The starting design is an 86-residue minibinder that lays its third and fourth helices against a mostly helical surface of its target, the plant PHD finger protein ALFIN-LIKE.

Target sequence: MASSSPRTVEEIFKDYNARHSALVRALTYDVDDFYSQCDPDKENLCLYGHPNEAWEVALPAEEVPPELPEPALGINFARDGMNRKDWLSLVAVHSDCWLLSVAFYFGARLNRNERYTILASVFSPCEL

Starting binder: NEVKEVRNAFRNLEGEWADNVPDSLLKELIKFAKRNLKEVKDKPKKKKEAAEKVIKKALKYVIESFGLGEGFPAEALAEIIVKEMR

The predicted pose of the binder on its target:
Amino acid sequence: MASSSPRTVEEIFKDYNARHSALVRALTYDVDDFYSQCDPDKENLCLYGHPNEAWEVALPAEEVPPELPEPALGINFARDGMNRKDWLSLVAVHSDCWLLSVAFYFGARLNRNERYTILASVFSPCEL
Amino acid sequence: NEVKEVRNAFRNLEGEWADNVPDSLLKELIKFAKRNLKEVKDKPKKKKEAAEKVIKKALKYVIESFGLGEGFPAEALAEIIVKEMR
Repeated sequence: MASSSPRTVEEIFKDYNARHSALVRALTYDVDDFYSQCDPDKENLCLYGHPNEAWEVALPAEEVPPELPEPALGINFARDGMNRKDWLSLVAVHSDCWLLSVAFYFGARLNRNERYTILASVFSPCEL
Repeated sequence: NEVKEVRNAFRNLEGEWADNVPDSLLKELIKFAKRNLKEVKDKPKKKKEAAEKVIKKALKYVIESFGLGEGFPAEALAEIIVKEMR
């Protein structure tokens, strides 16, 4: 069975929305669970959003080279060094930047007009 | 106008490279930078600098995807955007 990555603008946007939904849930409805998993005494942990709308706290991929852009490493190290709201804001910035990188990683196969369409959709999807 | 401010600052640093960047691209990059800089504007300097580094990396990645010319100084543009929107 062939696994496929998103290839069209529509598929990339659908992939983006699923990962975004996962990350929003981690930082809102599931925040207590997310917070508890980000133990400062563990190794580098990352927050991932997956295309099946699941979020995950995990070690970075070991691989060479990693298939996707990597999220911020070691978000757990700062957790107890600031108040919870400030820490969550910082994680939100890291996650937003990671989502952008993943969308444009998939968009690298598209032409310039299609990449412009991704840009407009990714940066302001809810306003249209 | 923020697009004009960023373009002028970038032109002062990189000259005619500033002409290679469409207004529509600058507008969207500025919007992304501002929403994320707003999240950390009240944080201690060290935390703010860490966030700015990741914002610049993401902006650079996007800028490079648009093929704005061989040798286009994407990192410099990303730095200017963050500096001007700070």

At the center of the interface, binder F32, I55, A58 and V62 cover a largely nonpolar stretch that includes target V93, C97 and L100, while binder R35 and N36 make polar contacts with target D96. At one end, binder E39 and K43 meet target S89 and D86. At the other, binder E28 and F66 both lie against target L119.

All structures and effects described here come from prediction rather than measurement, and real binding may differ. Each step mutates the best design so far, called the incumbent, and is judged against it.

## Step 1: I55->Y

I55->Y appears to impair predicted binding severely. In the incumbent, I55 on helix 4 rests against target V93 and C97. With tyrosine, the binder cannot be placed reliably on the target, so there are no new contacts to inspect. A large ring with a polar tip may not fit this nonpolar spot. I55 stays.

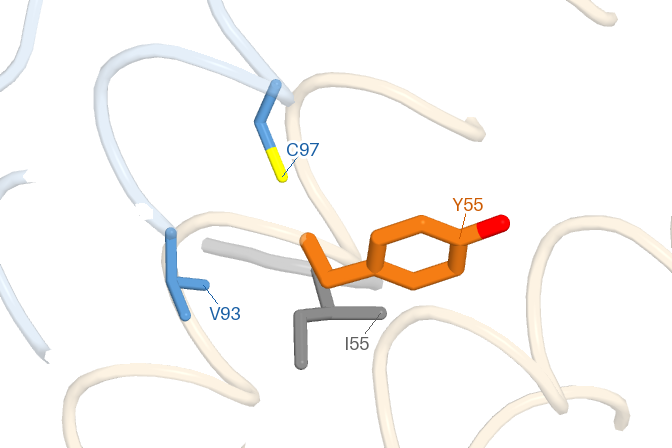
Close-up of I55->Y, with the old side chain in gray, the new one in orange, and target V93 and C97 in blue. In every panel, a dashed line is a polar contact in that particular model; the discussion ignores those that don't recur across predictions.

## Step 2: F32->H

What F32->H does to modelled binding is reduce it. F32, on helix 3, touches target D96, C97, L100 and F123. Histidine keeps all but D96, and the hydrogen bond from binder E39 to target S89 also disappears. The smaller, more polar ring is probably a poorer partner for these mostly hydrophobic neighbors, and the mutation is dropped.

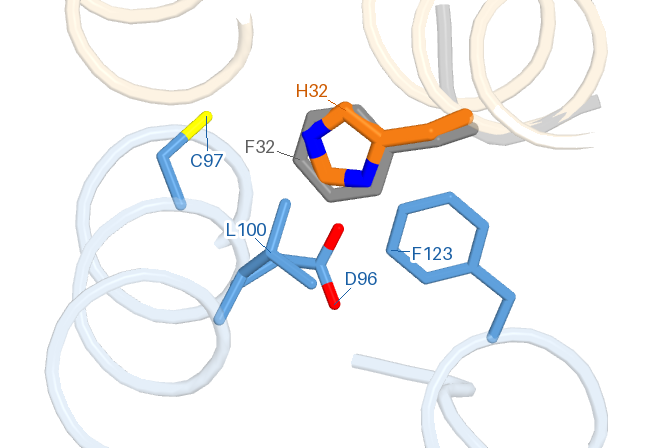
F32->H among target D96, C97, L100 and F123.

## Step 3: A58->L

Variant A58->L behaves in the prediction as a badly compromised binder. A58 on helix 4 sits against target C97, whereas the leucine variant yields no trustworthy arrangement of the complex. Leucine's branched end may be awkward here, but no contacts are available to test that idea. The starting design remains the incumbent.

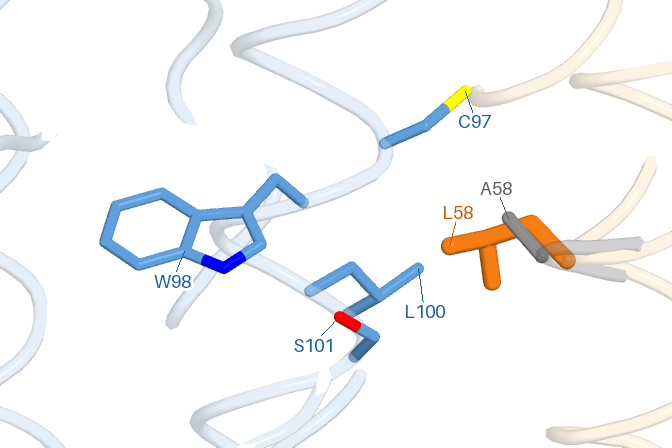
A58->L with target C97, W98, L100 and S101.

## Step 4: E39->K

For E39->K, the computed effect is strongly favorable for binding. The glutamate on helix 3 hydrogen-bonds to target S89 and touches V93. Lysine gives up that bond, keeps V93, adds A92 and forms a salt bridge with target D96. Replacing a negative charge with a positive one within reach of an aspartate is the likely source of the gain. This variant becomes the incumbent.

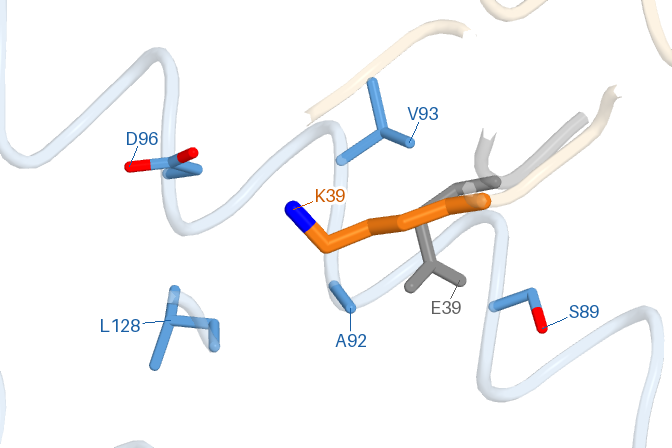
E39->K beside target S89, A92, V93 and D96.

## Step 5: E28->W

Calculations indicate that E28->W disfavors complex formation. E28 on helix 3 lies against target L119 and F123. Tryptophan retains both, reaches target L100 and hydrogen-bonds to the backbone of L119. These added contacts do not explain the loss, and they show that touching more of the target is no guarantee of a better design. E28 stays.

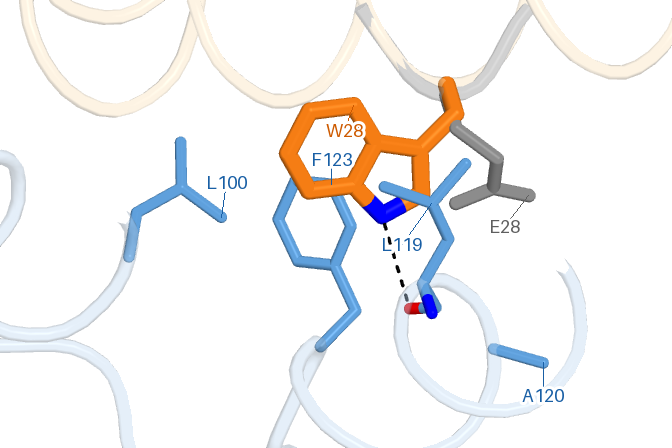
E28->W near target L100, L119, A120 and F123.

## Step 6: Y61->K

Relative to the incumbent, Y61->K is predicted to give an equivalent binder. Y61 on helix 4 leans on target S101 and F104, while lysine finds no lasting partner. Elsewhere, binder V62 gains target L119 and binder F66 gains target R112, but binder F32 loses target F123. Either the tyrosine contributes little or these shifts offset its loss. The incumbent is unchanged.

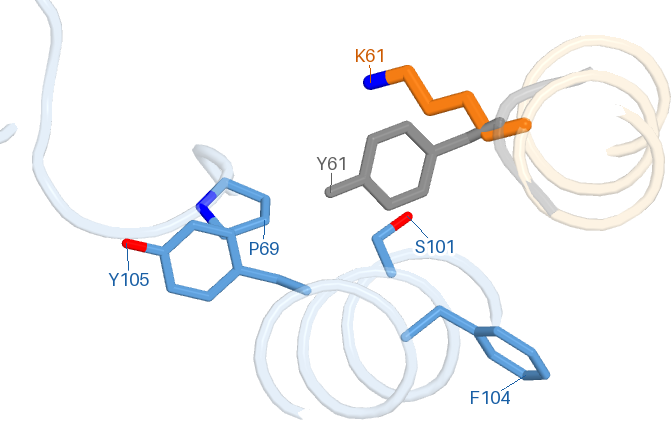
Y61->K with target P69, S101, F104 and Y105.

## Step 7: F32->M

F32->M appears, in the model, to impair binding greatly. Methionine still reaches target C97, L100 and F123 but loses the phenylalanine's contact with D96. Since methionine is also nonpolar, hydrophobicity alone seems insufficient: a flexible chain may fill this space less well than a flat, rigid ring. F32 is retained.

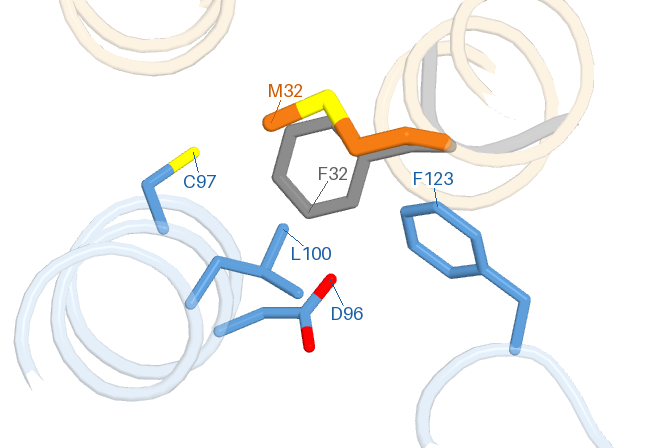
F32->M among target D96, C97, L100 and F123.

## Step 8: K39->Y

The expected effect of K39->Y is to reduce binding. Tyrosine preserves the lysine's contacts with target A92 and V93 and adds S89, but a neutral side chain cannot form the salt bridge with target D96. This supports the inference that charge is what makes K39 useful, and the lysine stays.

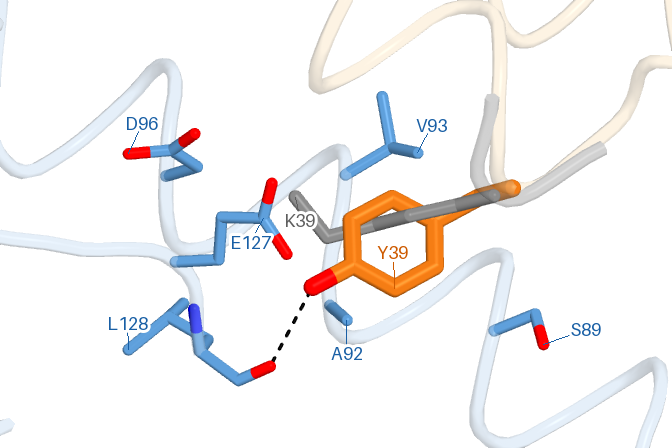
K39->Y beside target S89, A92, V93 and D96.

## Step 9: F32->H

Variant F32->H, now made alongside K39, again behaves as a compromised binder in the prediction. This time histidine touches the same target residues as phenylalanine: D96, C97, L100 and F123. The D96 contact lost in step 2 is therefore unlikely to be the whole explanation, and the ring's size and polarity remain plausible causes. The incumbent stands.

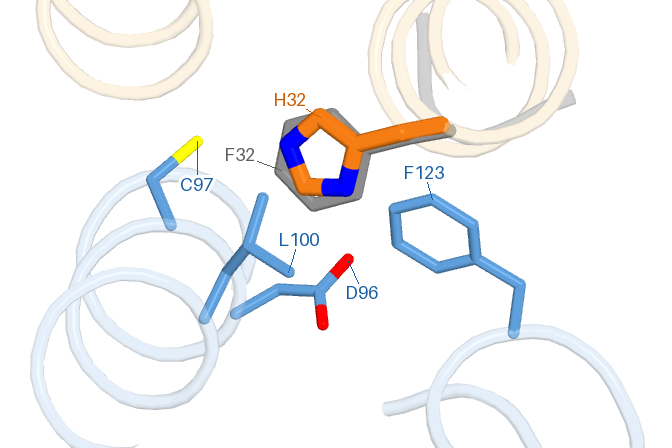
F32->H with target D96, C97, L100 and F123.

## Step 10: N36->L + Y61->K

For N36->L + Y61->K, the predicted effect is strongly unfavorable for binding. N36 on helix 3 touches target V93 and hydrogen-bonds to D96; leucine merely rests against D96. Binder K61 only grazes target S101 and no longer reaches F104.

Binder R35 also loses its salt bridge to target D96, binder F32 loses D96, and binder E28 loses target F123, although binder K39 gains a hydrogen bond to the backbone of target L128. Y61->K was neutral alone, so suspicion falls on N36->L. Neither is kept.

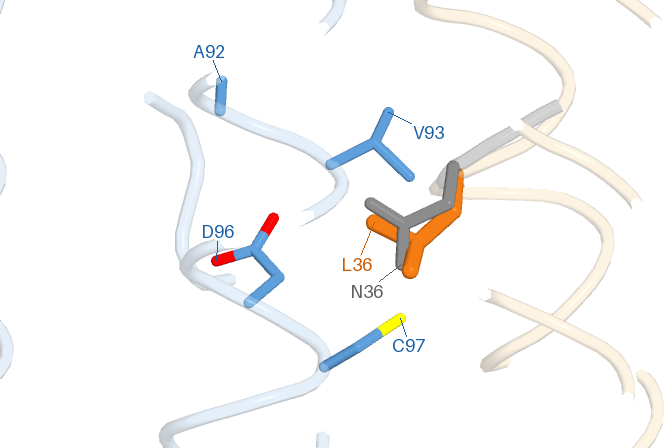
N36->L near target A92, V93, D96 and C97.

## Step 11: N36->L

Calculations indicate that N36->L by itself strongly disfavors complex formation. Leucine touches target V93 and D96, as asparagine does, but cannot donate the hydrogen bond to D96. Again binder R35 loses its salt bridge and binder F32 its contact with that aspartate. The asparagine, which stays, seems to organize a polar network that a nonpolar residue of similar size cannot support.

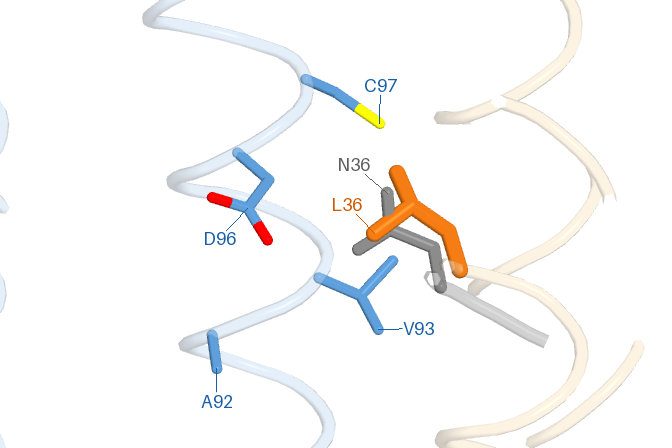
N36->L with target A92, V93, D96 and C97.

## Step 12: E28->P + V62->M

Relative to the incumbent, E28->P + V62->M is expected to make a poorer binder. Position 28 still touches target L119 and F123, and position 62 on helix 4 still touches target L100 and F104, so the contacts offer no explanation. Proline lacks a backbone amide hydrogen and may strain helix 3, but neither mutation is tested alone. Both are dropped.

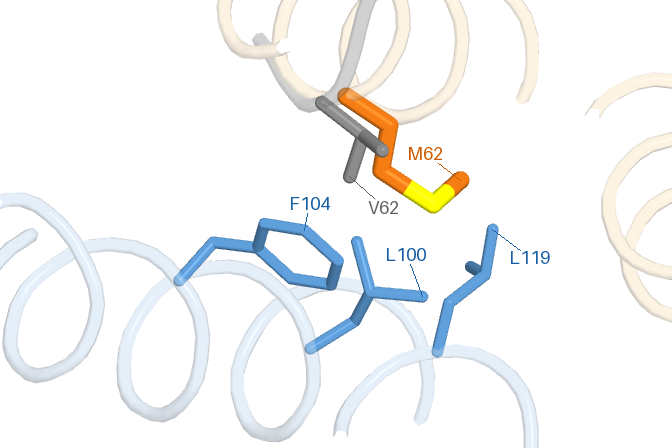
V62->M beside target L100, F104 and L119.

## Step 13: F32->D + F66->W

F32->D + F66->W appears to impair computed binding severely. In the incumbent, F32 occupies the central patch, while F66 on helix 4 lies against target F104, R115, Y116 and L119 and hydrogen-bonds through its backbone to R112. The variant has no dependable placement. Burying a carboxylate beside target D96 could be costly, as could the bulk of tryptophan, but the effects cannot be separated. Both phenylalanines stay.

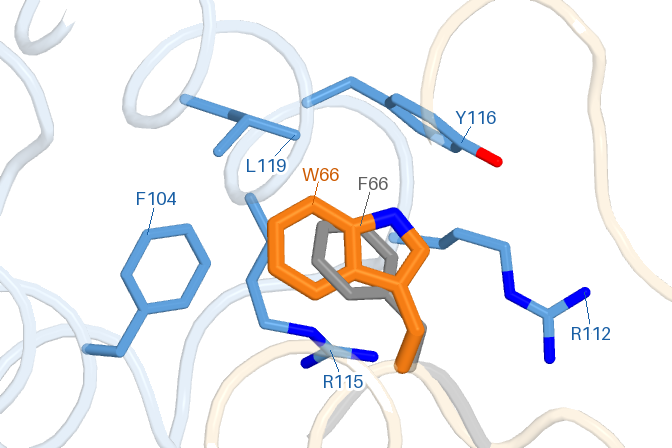
F66->W laid onto the incumbent's pose, with target F104, R112, R115, Y116 and L119.

## Step 14: Y61->L

What Y61->L does to predicted binding is essentially nothing. Leucine takes over the tyrosine's contacts with target S101 and F104. Together with step 6, this suggests a tolerant position that needs neither an aromatic ring nor a hydroxyl. The incumbent keeps Y61.

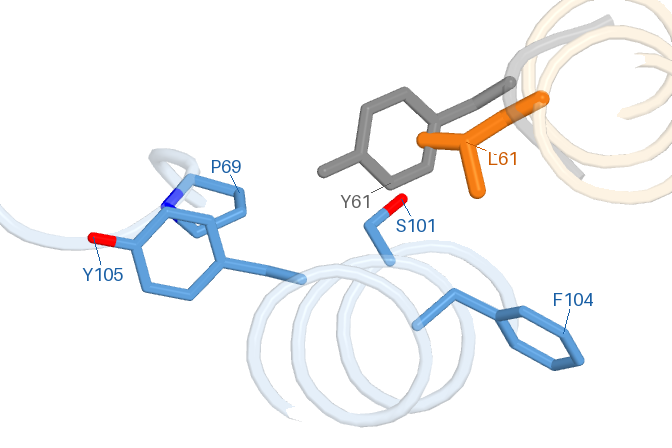
Y61->L near target P69, S101, F104 and Y105.

## Step 15: F32->Y

Variant F32->Y is modelled as a severely compromised binder. Tyrosine maintains contact with target D96, C97, L100 and F123 and adds hydrogen bonds to the backbone of D96 and C97, while binder E28 gains target Y116. The contacts alone do not account for the result. One possibility is that burying the hydroxyl costs more, in crowding and lost hydration, than its bonds repay. F32 stays.

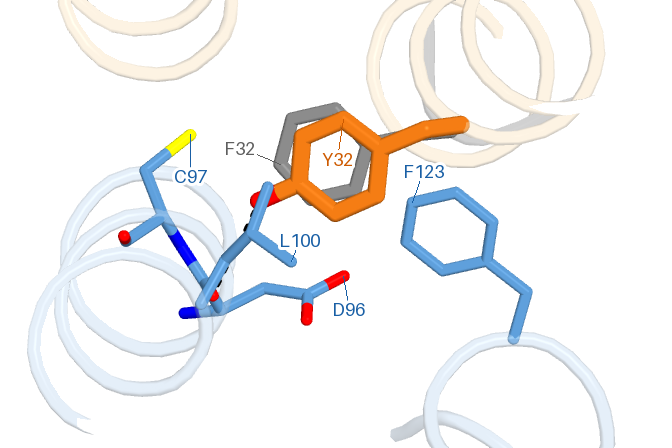
F32->Y among target D96, C97, L100 and F123.

## Step 16: A50->L

For A50->L, the computed effect on binding is neutral. Neither alanine nor leucine at this helix 4 position makes persistent contact with the target, so the extra nonpolar surface presumably has nothing to act on. The mutation is not carried forward.

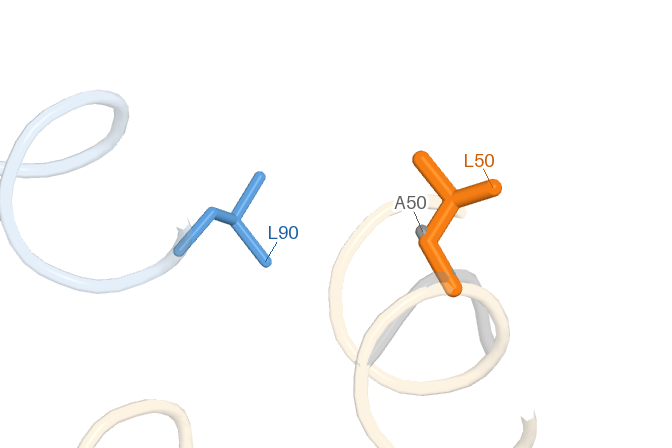
A50->L with target L90.

## Step 17: A58->E

Calculations indicate that A58->E favors complex formation. Where alanine touches only target C97, glutamate also reaches L100 and S101, hydrogen-bonding to both the side chain and the backbone of S101. Binder S65 gains target F104, binder F66 settles against target R112, and binder E28 trades target F123 for Y116.

The result with leucine in step 3 is thus unlikely to reflect size alone. Glutamate probably suits the site because it is slender near the backbone and its polar tip finds a partner. This variant becomes the incumbent.

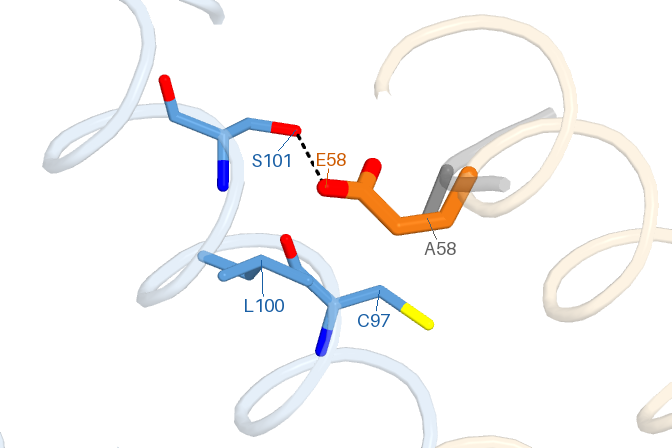
A58->E beside target C97, L100 and S101.

## Step 18: E28->L + K43->A

Relative to the incumbent, E28->L + K43->A is predicted to make a better binder. Leucine keeps the glutamate's contacts with target Y116, L119 and A120 and recovers F123. In the binder's loop, alanine gives up the lysine's salt bridge with target D86 and hardly reaches that residue, but it also removes a positive charge near target K85. Binder K31 gains target F123, while binder V40 and the backbone of K39 engage target S89.

A better match to the hydrophobic patch and relief of charge repulsion are both plausible, so neither mutation can take the credit. Both enter the incumbent.

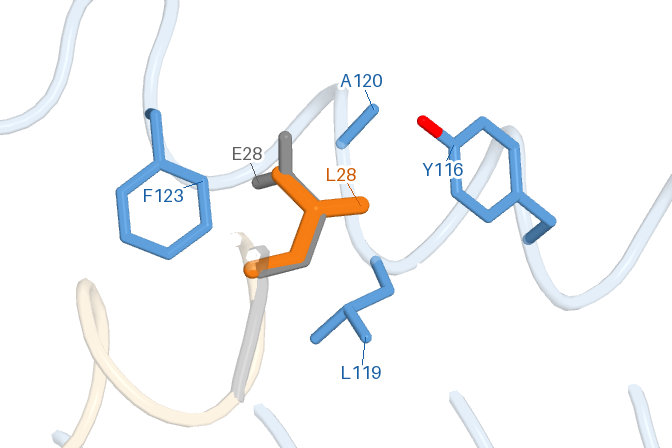
E28->L with target Y116, L119, A120 and F123.

## Step 19: L25->F + S65->N

L25->F + S65->N appears to leave predicted binding about the same. On helix 3, L25 only brushes target Y116 and L119, whereas phenylalanine rests against L119. On helix 4, asparagine keeps the serine's backbone hydrogen bond to target R115 but loses F104. Binder Y61 loses target F104 and its bond to the Y105 backbone, and binder F66 loses target L119 while gaining a backbone bond to R115. Gains and losses may cancel, and neither mutation is kept.

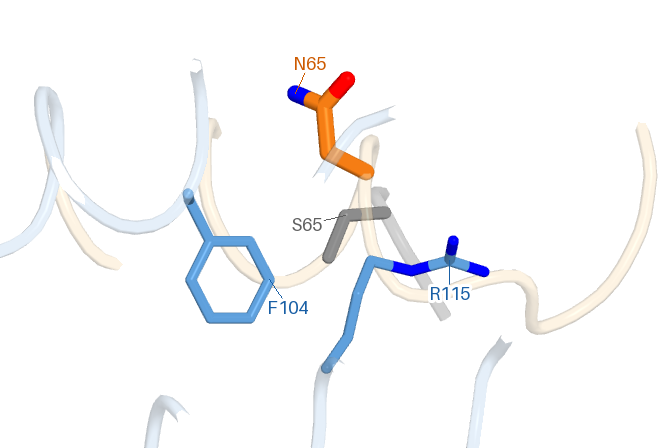
S65->N near target F104 and R115.

## The resulting design

The best design of the series carries E28->L + E39->K + K43->A + A58->E and is predicted to bind far better than the start.

Final binder: NEVKEVRNAFRNLEGEWADNVPDSLLKLLIKFAKRNLKKVKDAPKKKKEAAEKVIKKELKYVIESFGLGEGFPAEALAEIIVKEMR

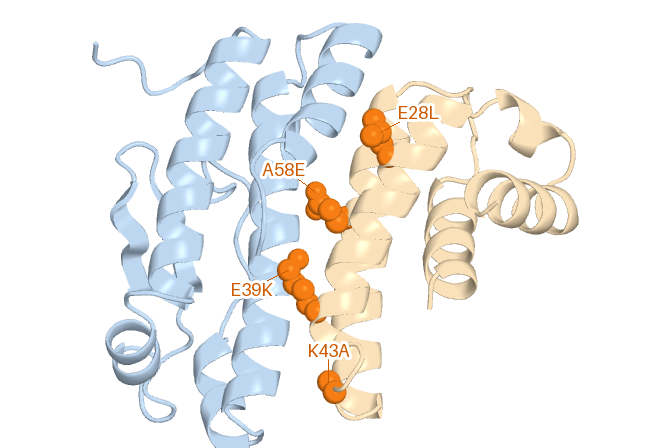
The whole final complex, with the target in pale blue, the binder in pale orange, and side chains that differ from the start as orange spheres.

Against this target, the predictions favor a hydrophobic center with well-placed polar partners around it. Binder position 32 prefers phenylalanine against target C97, L100 and F123. Beside it, target D96 is best served by a hydrogen-bonding asparagine at binder position 36 and a positive lysine at 39, with R35 supplying another salt bridge. Glutamate is favored at binder position 58, where it reaches target S101. Binder I55, V62 and F66 extend the nonpolar surface, though the last two are never varied alone, and leucine at 28 is supported only together with alanine at 43. Binder positions 50 and 61 tolerate the substitutions tried.

The predictions argue against histidine, methionine or tyrosine at binder position 32, leucine at 36 or 58, glutamate or tyrosine at 39, tyrosine at 55 and tryptophan at 28. They favor side chains whose shape and charge match their neighbors on the target over those that simply add bulk or contacts.